Substitutions in a minibinder directed at a Bordetella LprI-like protein

The target, a lysozyme inhibitor LprI-like N-terminal domain-containing protein from an unclassified Bordetella, is modelled with this sequence: MTGMACGATDARAAGCAKPRSAFDQVYCSGNMFSQTNHDLNTAYADLRKHMKPSQQEMLRKGQKAWIRKREEQCSIEKPDGYYVNLDCAVSLTQERLSFIKERERECKRGGCEDSQLGG

The starting design is a minibinder of 63 residues: MDEDGPWLKIQFRPSPSADYRYATVYVREGDRWVVIGTFEYRDDETPEIVIKAPKLLVVAALR

Here is the predicted structure of the unmutated complex.
């Protein structure tokens, strides 16, 4: 699976290397968020496979807390609407993906540490 | 905190049917909000929606 979908020489809606409009920016960042969020969910599921039920519960609580933190940092609810910063969401999700993948590598080496699972 | 964007605004609106909801999606461009789409969705079937151009799918961010 390659991430080279955005690179056409068309200067309009297809260009993600240098988006030219707000519409293109949202399209590109939205697709990046969707892919990264999917990768995170996949990595999260894979990590659980190496864990005891107590560790899975700690991880679940940590993941829910992280989801709320992403919401608080990257979005604002106002009377006139719900506002989301897509680059913020992408960046935080990429950080969490790296965290989850590192936890999986540690668990595979026999080192699942409970104190890091909730973070 | 990151104000450079892109920012997305989603306005959820009532619909004539209890089975559907309407959402209008805007992007920030300069000092204005520009509509990029309006769509219908079921509350219990679309917890996440992917935004795509030129056909807009709304990311139901965080929920």
């Amino acid at each position: 699976m390659t991430g080279m979908a955005c690179g056409a020489t068309d200067a309009r809606a297809a260009g993600c290397a240098k988006p030219r409009s707000a519409f293109d920016q949202v399209y590109c960042s939205g697709n990046m968020f969707s892919q990264t969020n999917h990768d995170l969910n996949t990595a999260y599921a894979d990590l659980r496979k190496h864990m005891k039920p107590s560790q899975q519960e700690m991880l679940r609580k940590g993941q829910k807390a992280w989801i709320r933190k992403r919401e608080e940092q990257c979005s604002i609810e106002k009377p006139d609407g719900y506002y989301v910063n897509l680059d913020c969401a992408v960046s935080l999700t990429q950080e969490r993906l790296s965290f989850i993948k590192e936890r999986e590598r540690e668990c595979k080496r026999g080192g699942c540490e409970d104190s890091q699972l909730g973070g | 905190m990151d104000e450079d964007g892109p920012w997305l605004k989603i306005q959820f609106r009532p619909s004539p049917s209890a089975d559907y909801r309407y959402a209008t999606v805007y992007v920030r461009e300069g000092d204005r909000w520009v509509v990029i789409g309006t769509f219908e969705y079921r509350d219990d079937e679309t917890p996440e929606i992917v935004i795509k151009a030129p056909k807009l799918l709304v990311v139901a961010a965080l929920r």

The site combines a helical surface of the target, including A22, F23, V26 and F33, with an exposed strand running from G81 to N85. In the starting design, the binder's first strand pairs with this edge, its L8 and I10 forming backbone hydrogen bonds to target V84 and Y82. Every structure and outcome described here is computed rather than measured. Each mutant is compared with the working design, the best so far, which is initially the starting sequence.

The first mutant changes A to E at position 53, a residue of the binder's helix with no lasting target contact. The score is essentially unchanged, and the substitution is not kept. Although the binder settles somewhat differently, E53 also finds no partner, which probably explains why the added charge matters so little.

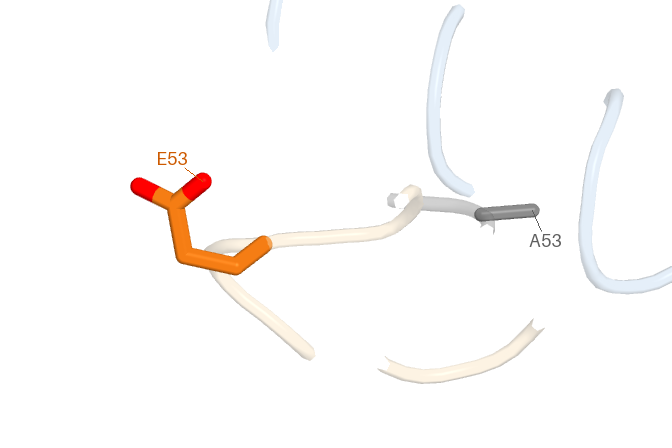
A to E at position 53, with the old binder overlaid on the new pose and no target residue near enough to draw; close-ups show old side chains in gray, new ones in orange and target residues in blue. Here and below, any dashes link polar atoms that lie close in one sampled model; a bond that most other predictions lack is treated as absent in the text.

Next comes L to M at position 8, where the leucine rests against target V26 while its backbone pairs with V84. This mutant is inferior by the score. The binder can no longer be placed with confidence, so no new contacts can be described. A more flexible side chain may anchor the strand less well in this early design.

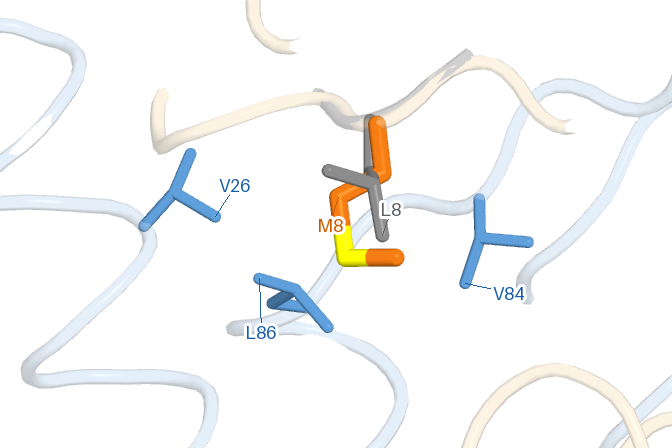
L to M at position 8, with target V26, V84 and L86.

P to N at position 6 is combined with E to K at position 48. The proline lies against target Q25, V26, S29 and L86 and shares a backbone hydrogen bond with L86, whereas E48 has no regular partner. The pair proves inferior by the score, and the predicted placement is again unreliable. Losing a rigid, nonpolar ring is a plausible cause, although the charge reversal may contribute.

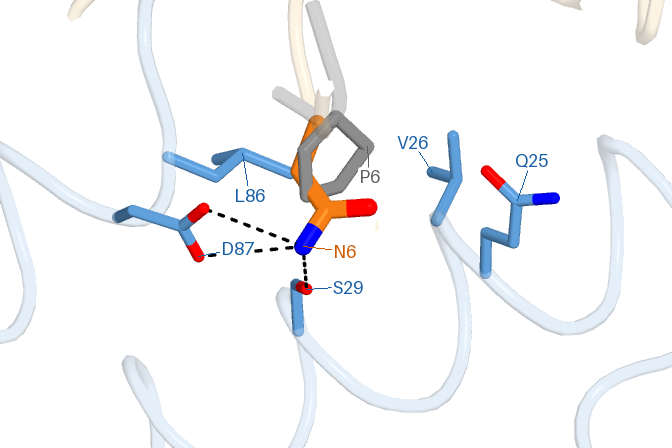
P to N at position 6, with target Q25, V26, S29, L86 and D87.

Another mutant carries K to L at position 9, which touches target Y83, and V to P at position 50, which makes no persistent contact. It is superior by the score and becomes the working design. The binder repositions, and L9 meets target G81 as well as Y83, while P50 remains free. Leucine may cover this uncharged patch better than lysine, but the proline could also be responsible.

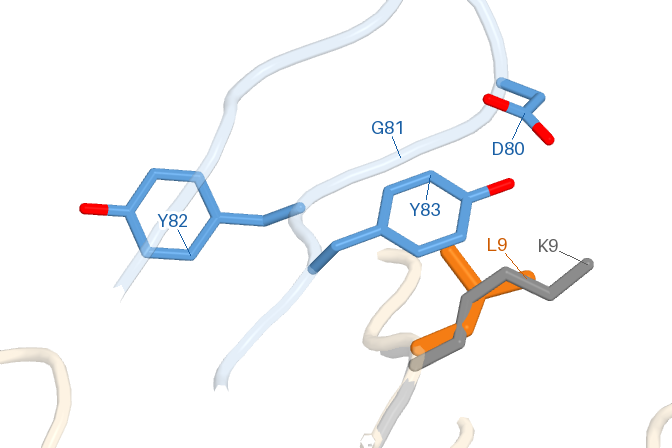
K to L at position 9, with target D80, G81, Y82 and Y83.

P to D at position 47 alters a helix residue that does not engage the target. By the score the mutant is superior, and it is carried forward. D47 only grazes target R60. Attraction between opposite charges may help, but so faint a contact does not explain the gain well.

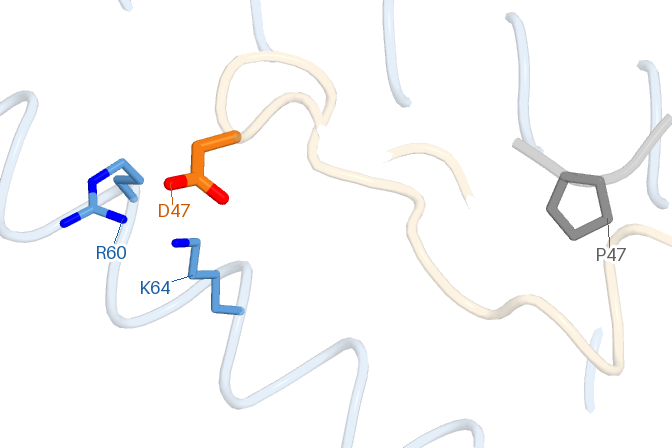
P to D at position 47, with the old binder overlaid on the new pose and target R60 and K64.

V to Y at position 27 is paired with P to A at position 54. The valine, on the second strand, contacts target A22, F23 and V26; the proline has no stable partner. The result is far superior by the score, and both substitutions are kept. Binder Y27 meets the same three residues, and A54 sits against target G30. The binder also shifts, bringing its I10, D47 and P50 onto target Y82, I67 and F33, respectively, while its P6 loses side-chain contact with Q25 and L86. The aromatic ring may cover more nonpolar surface, and removing a proline may regularize the helix, but the two effects cannot be separated.

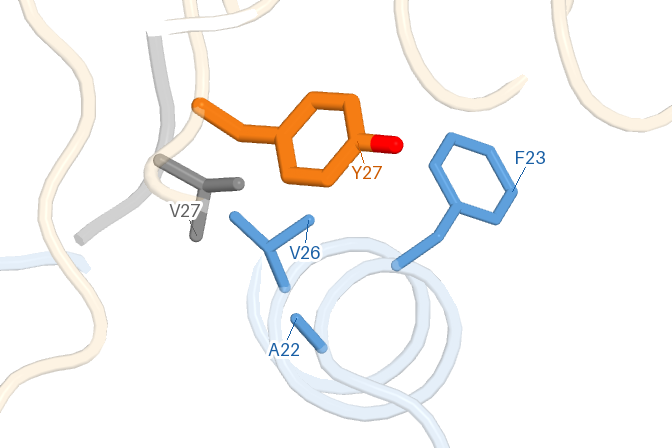
V to Y at position 27, with target A22, F23 and V26.

The following mutant has L to V at position 8, whose side chain now touches target V26 and L86, and L to A at position 57, which touches target V26 and Y27. The score stays level, and neither is adopted. V8 retains L86 and the backbone bond to V84, while A57 merely brushes the target helix. Binder P6 regains Q25 and L86, and A54 reaches F33, perhaps compensating for the smaller side chains.

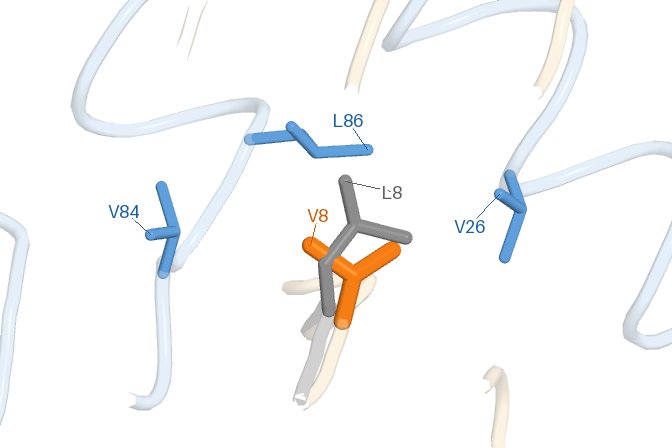
L to V at position 8, with target V26, V84 and L86.

E to T at position 3, a loop residue lightly touching target N85, accompanies L to W at position 8, between target V26 and L86. This combination is far inferior by the score. T3 behaves much like the glutamate. W8 keeps the backbone bond and meets target G30, V84 and L86, but binder I10, D47 and P50 lose side-chain contact with Y82, I67 and V84. The bulky indole probably wedges the surfaces apart.

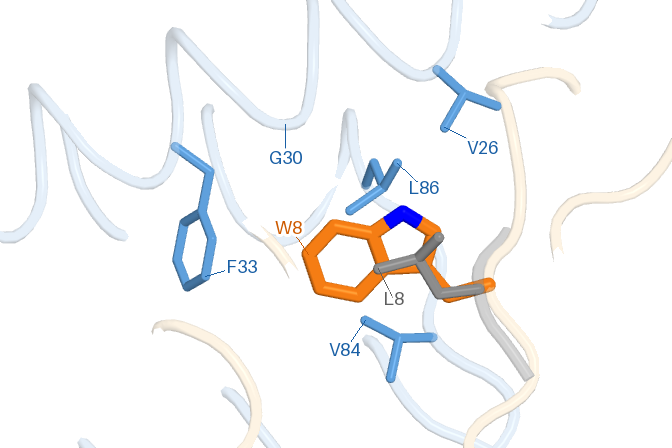
L to W at position 8, with target V26, G30, F33, V84 and L86.

G to K at position 5, which skims target N85 and D87, is tested with V to M at position 58, which lies against target N31. The score does not distinguish this mutant from the working design, which stands. K5 forms no salt bridge with D87, and M58 trades N31 for target Y27. Both positions seem peripheral enough to accommodate longer side chains.

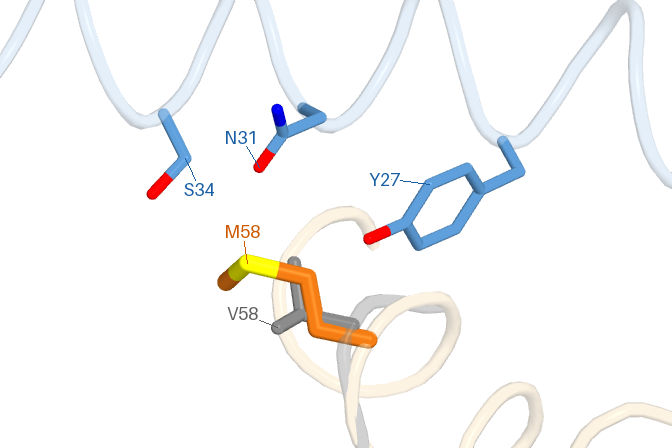
V to M at position 58, with target Y27, N31 and S34.

R to F at position 28 and P to L at position 50 follow. The arginine has only marginal contact with target A22, and the proline sits on target F33 and V84. Together the substitutions are inferior by the score. Each new residue keeps its predecessor's partners, but the surroundings rearrange: binder E48 gains a salt bridge to target R70, while binder L8, F12 and D47 lose V26, Y82 and I67. The larger leucine may displace the helix at a cost that the salt bridge does not repay.

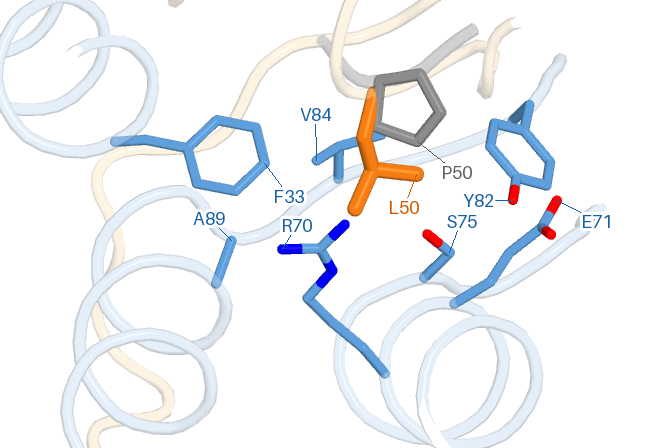
P to L at position 50, with nearby target residues including F33, R70, Y82 and V84.

L to I at position 9, against target G81 and Y83, is joined by L to P at position 57, against target V26 and Y27. The score is about the same, so both leucines stay. I9 keeps only Y83, P57 adds target F23, and binder W33 moves from Y83 to D80. Small gains and losses may cancel.

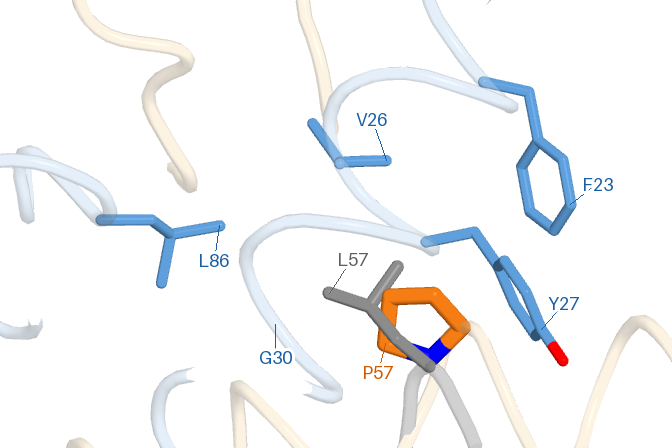
L to P at position 57, with target F23, V26, Y27, G30 and L86.

E to N at position 29 changes a second-strand residue that leans on target A22. The mutant ties with the working design by the score and is set aside. N29 maintains the contact, suggesting that a negative charge is unnecessary beside the target's methyl group.

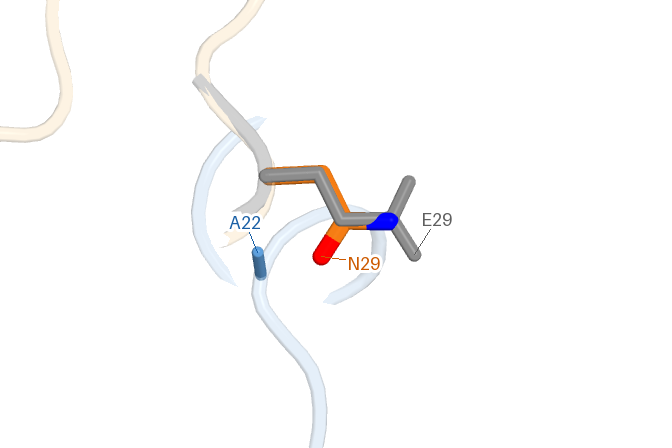
E to N at position 29, with target A22.

The next pair is L to V at position 9, beside target G81 and Y83, and I to N at position 51, where the isoleucine contacts target F33 and N37. The score marks it as inferior. V9 preserves both partners, whereas N51 keeps N37 but loses F33. The likelier cause is therefore the loss of nonpolar contact with that aromatic ring.

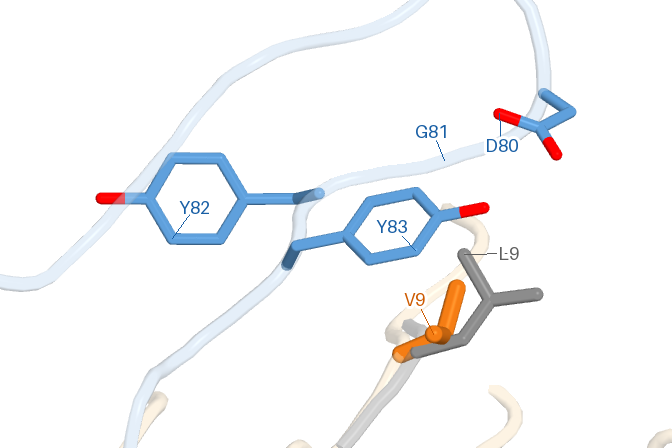
L to V at position 9, with target D80, G81, Y82 and Y83.

L to M at position 8 returns, now with I to L at position 51; the old residues touch target V26 and L86, and F33 and N37, respectively. The score shows no real difference, and the working design is retained. M8 lies against V84 and L86 with its backbone bond intact, and L51 keeps both partners. Methionine may be tolerated this time because the interface has more support elsewhere.

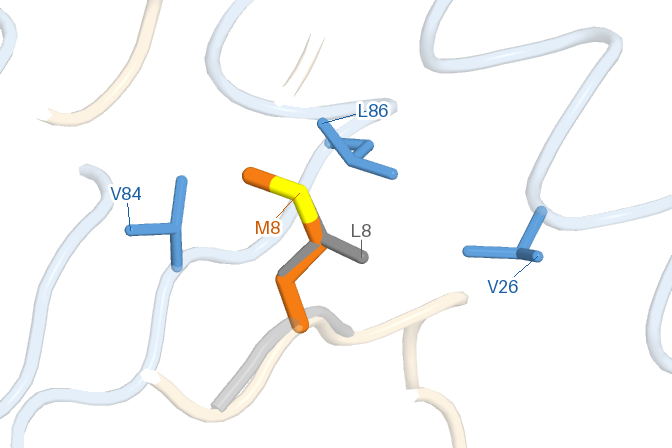
L to M at position 8, with target V26, V84 and L86.

I to D at position 51, on target F33 and N37, is combined with A to L at position 54, on target G30. The mutant is far inferior by the score. D51 has no lasting contact, and L54 extends to target S34. Further away, binder Q11 loses its hydrogen bond to the D80 backbone, although F12 gains one. Placing a charge by an aromatic ring and crowding the close approach to G30 could each be costly.

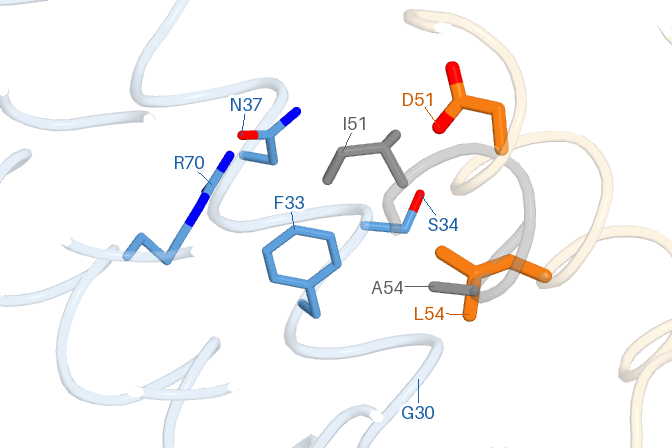
I to D at position 51 and A to L at position 54, with target G30, F33, S34, N37 and R70.

R to K at position 21, which has no consistent target partner, comes with L to V at position 57, on target V26 and Y27. This mutant is superior by the score and replaces the working design. K21 remains unengaged. V57 adds target F23, and binder V58 gains target Y27, while L8 loses V26. Valine may let the helices fit more closely, though proline also reached F23 without an overall gain, and the lysine may play a part.

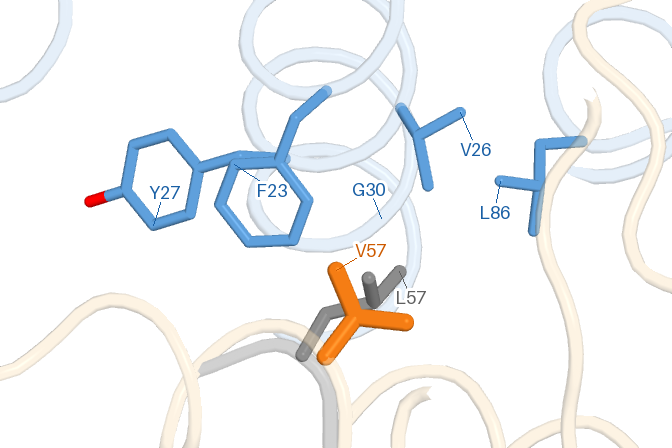
L to V at position 57, with target F23, V26, Y27, G30 and L86.

I to Q at position 36 affects a third-strand residue that only just reaches target V26. On its own, this substitution is far inferior by the score. Q36 brushes target F23, and binder V57 loses its contact with that ring. These small changes hardly account for the outcome; the isoleucine may support the binder's fold or the nonpolar cluster around F23.

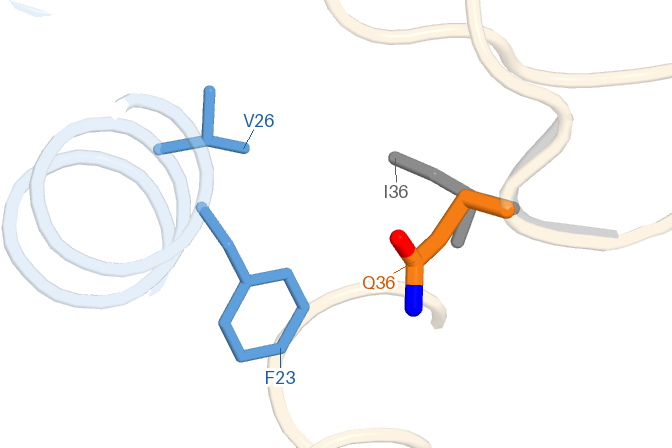
I to Q at position 36, with target F23 and V26.

M to I at position 1, in faint contact with target Q73, is paired with I to Q at position 51, against target F33 and N37. The score places the mutant far below the working design. I1 has no regular partner, and Q51 holds N37 but not F33. All three polar replacements at position 51 thus lose F33 and appear in inferior mutants, which implicates this contact, although none is tested alone.

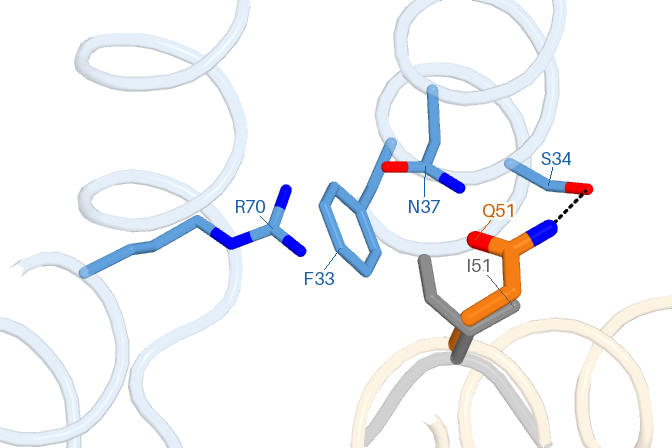
I to Q at position 51, with target F33, S34, N37 and R70.

D to N at position 2 changes a loop residue that skims target N85. The score is effectively unaltered, and the substitution is not retained. The backbone of binder N2 forms a hydrogen bond to N85, which probably adds little so near a flexible chain end.

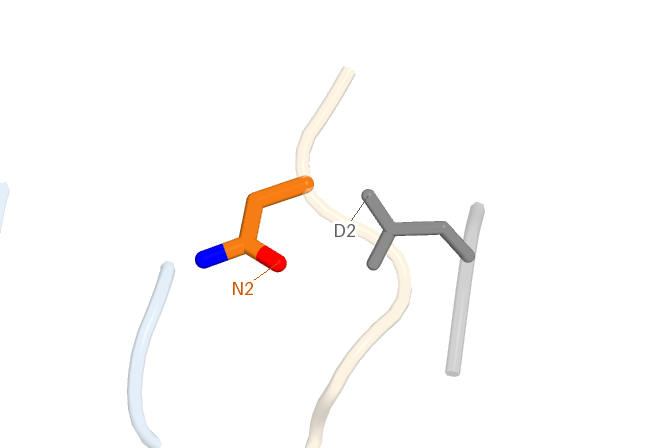
D to N at position 2, with the old binder overlaid on the new pose and no target residue near enough to draw.

The best design overall carries L9, K21, Y27, D47, P50, A54 and V57. It is far superior to the starting design by the score, and its interface is predicted with confidence. Its sequence is: MDEDGPWLLIQFRPSPSADYKYATVYYREGDRWVVIGTFEYRDDETDEIPIKAAKLVVVAALR

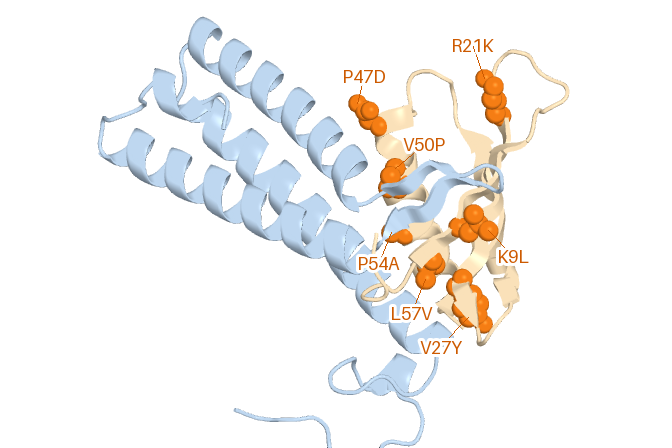
The final complex, with the target in pale blue, the binder in pale orange and side chains that differ from the start as orange spheres.

For this target, the predictions favor a paired strand flanked by nonpolar contacts. Binder P6, L8, I10 and Q11 make hydrogen bonds to the backbone of target L86, V84, Y82 and D80, while binder W7, L9 and W33 cover target Y83. Proline is best retained at position 6, with medium-sized nonpolar residues at 8 and 9. The target's patch of A22, F23 and V26 suits tyrosine at binder position 27 and valine at 57, with isoleucine preserved at 36. Around target F33 and G30, the models prefer proline at 50, isoleucine or leucine at 51 and alanine at 54. Aspartate is favored over proline at 47, although it ends up near the like charge of target E71. The features to avoid are polar side chains at 36 and 51 and, with the caution due to paired substitutions, extra bulk at 8, 50 and 54.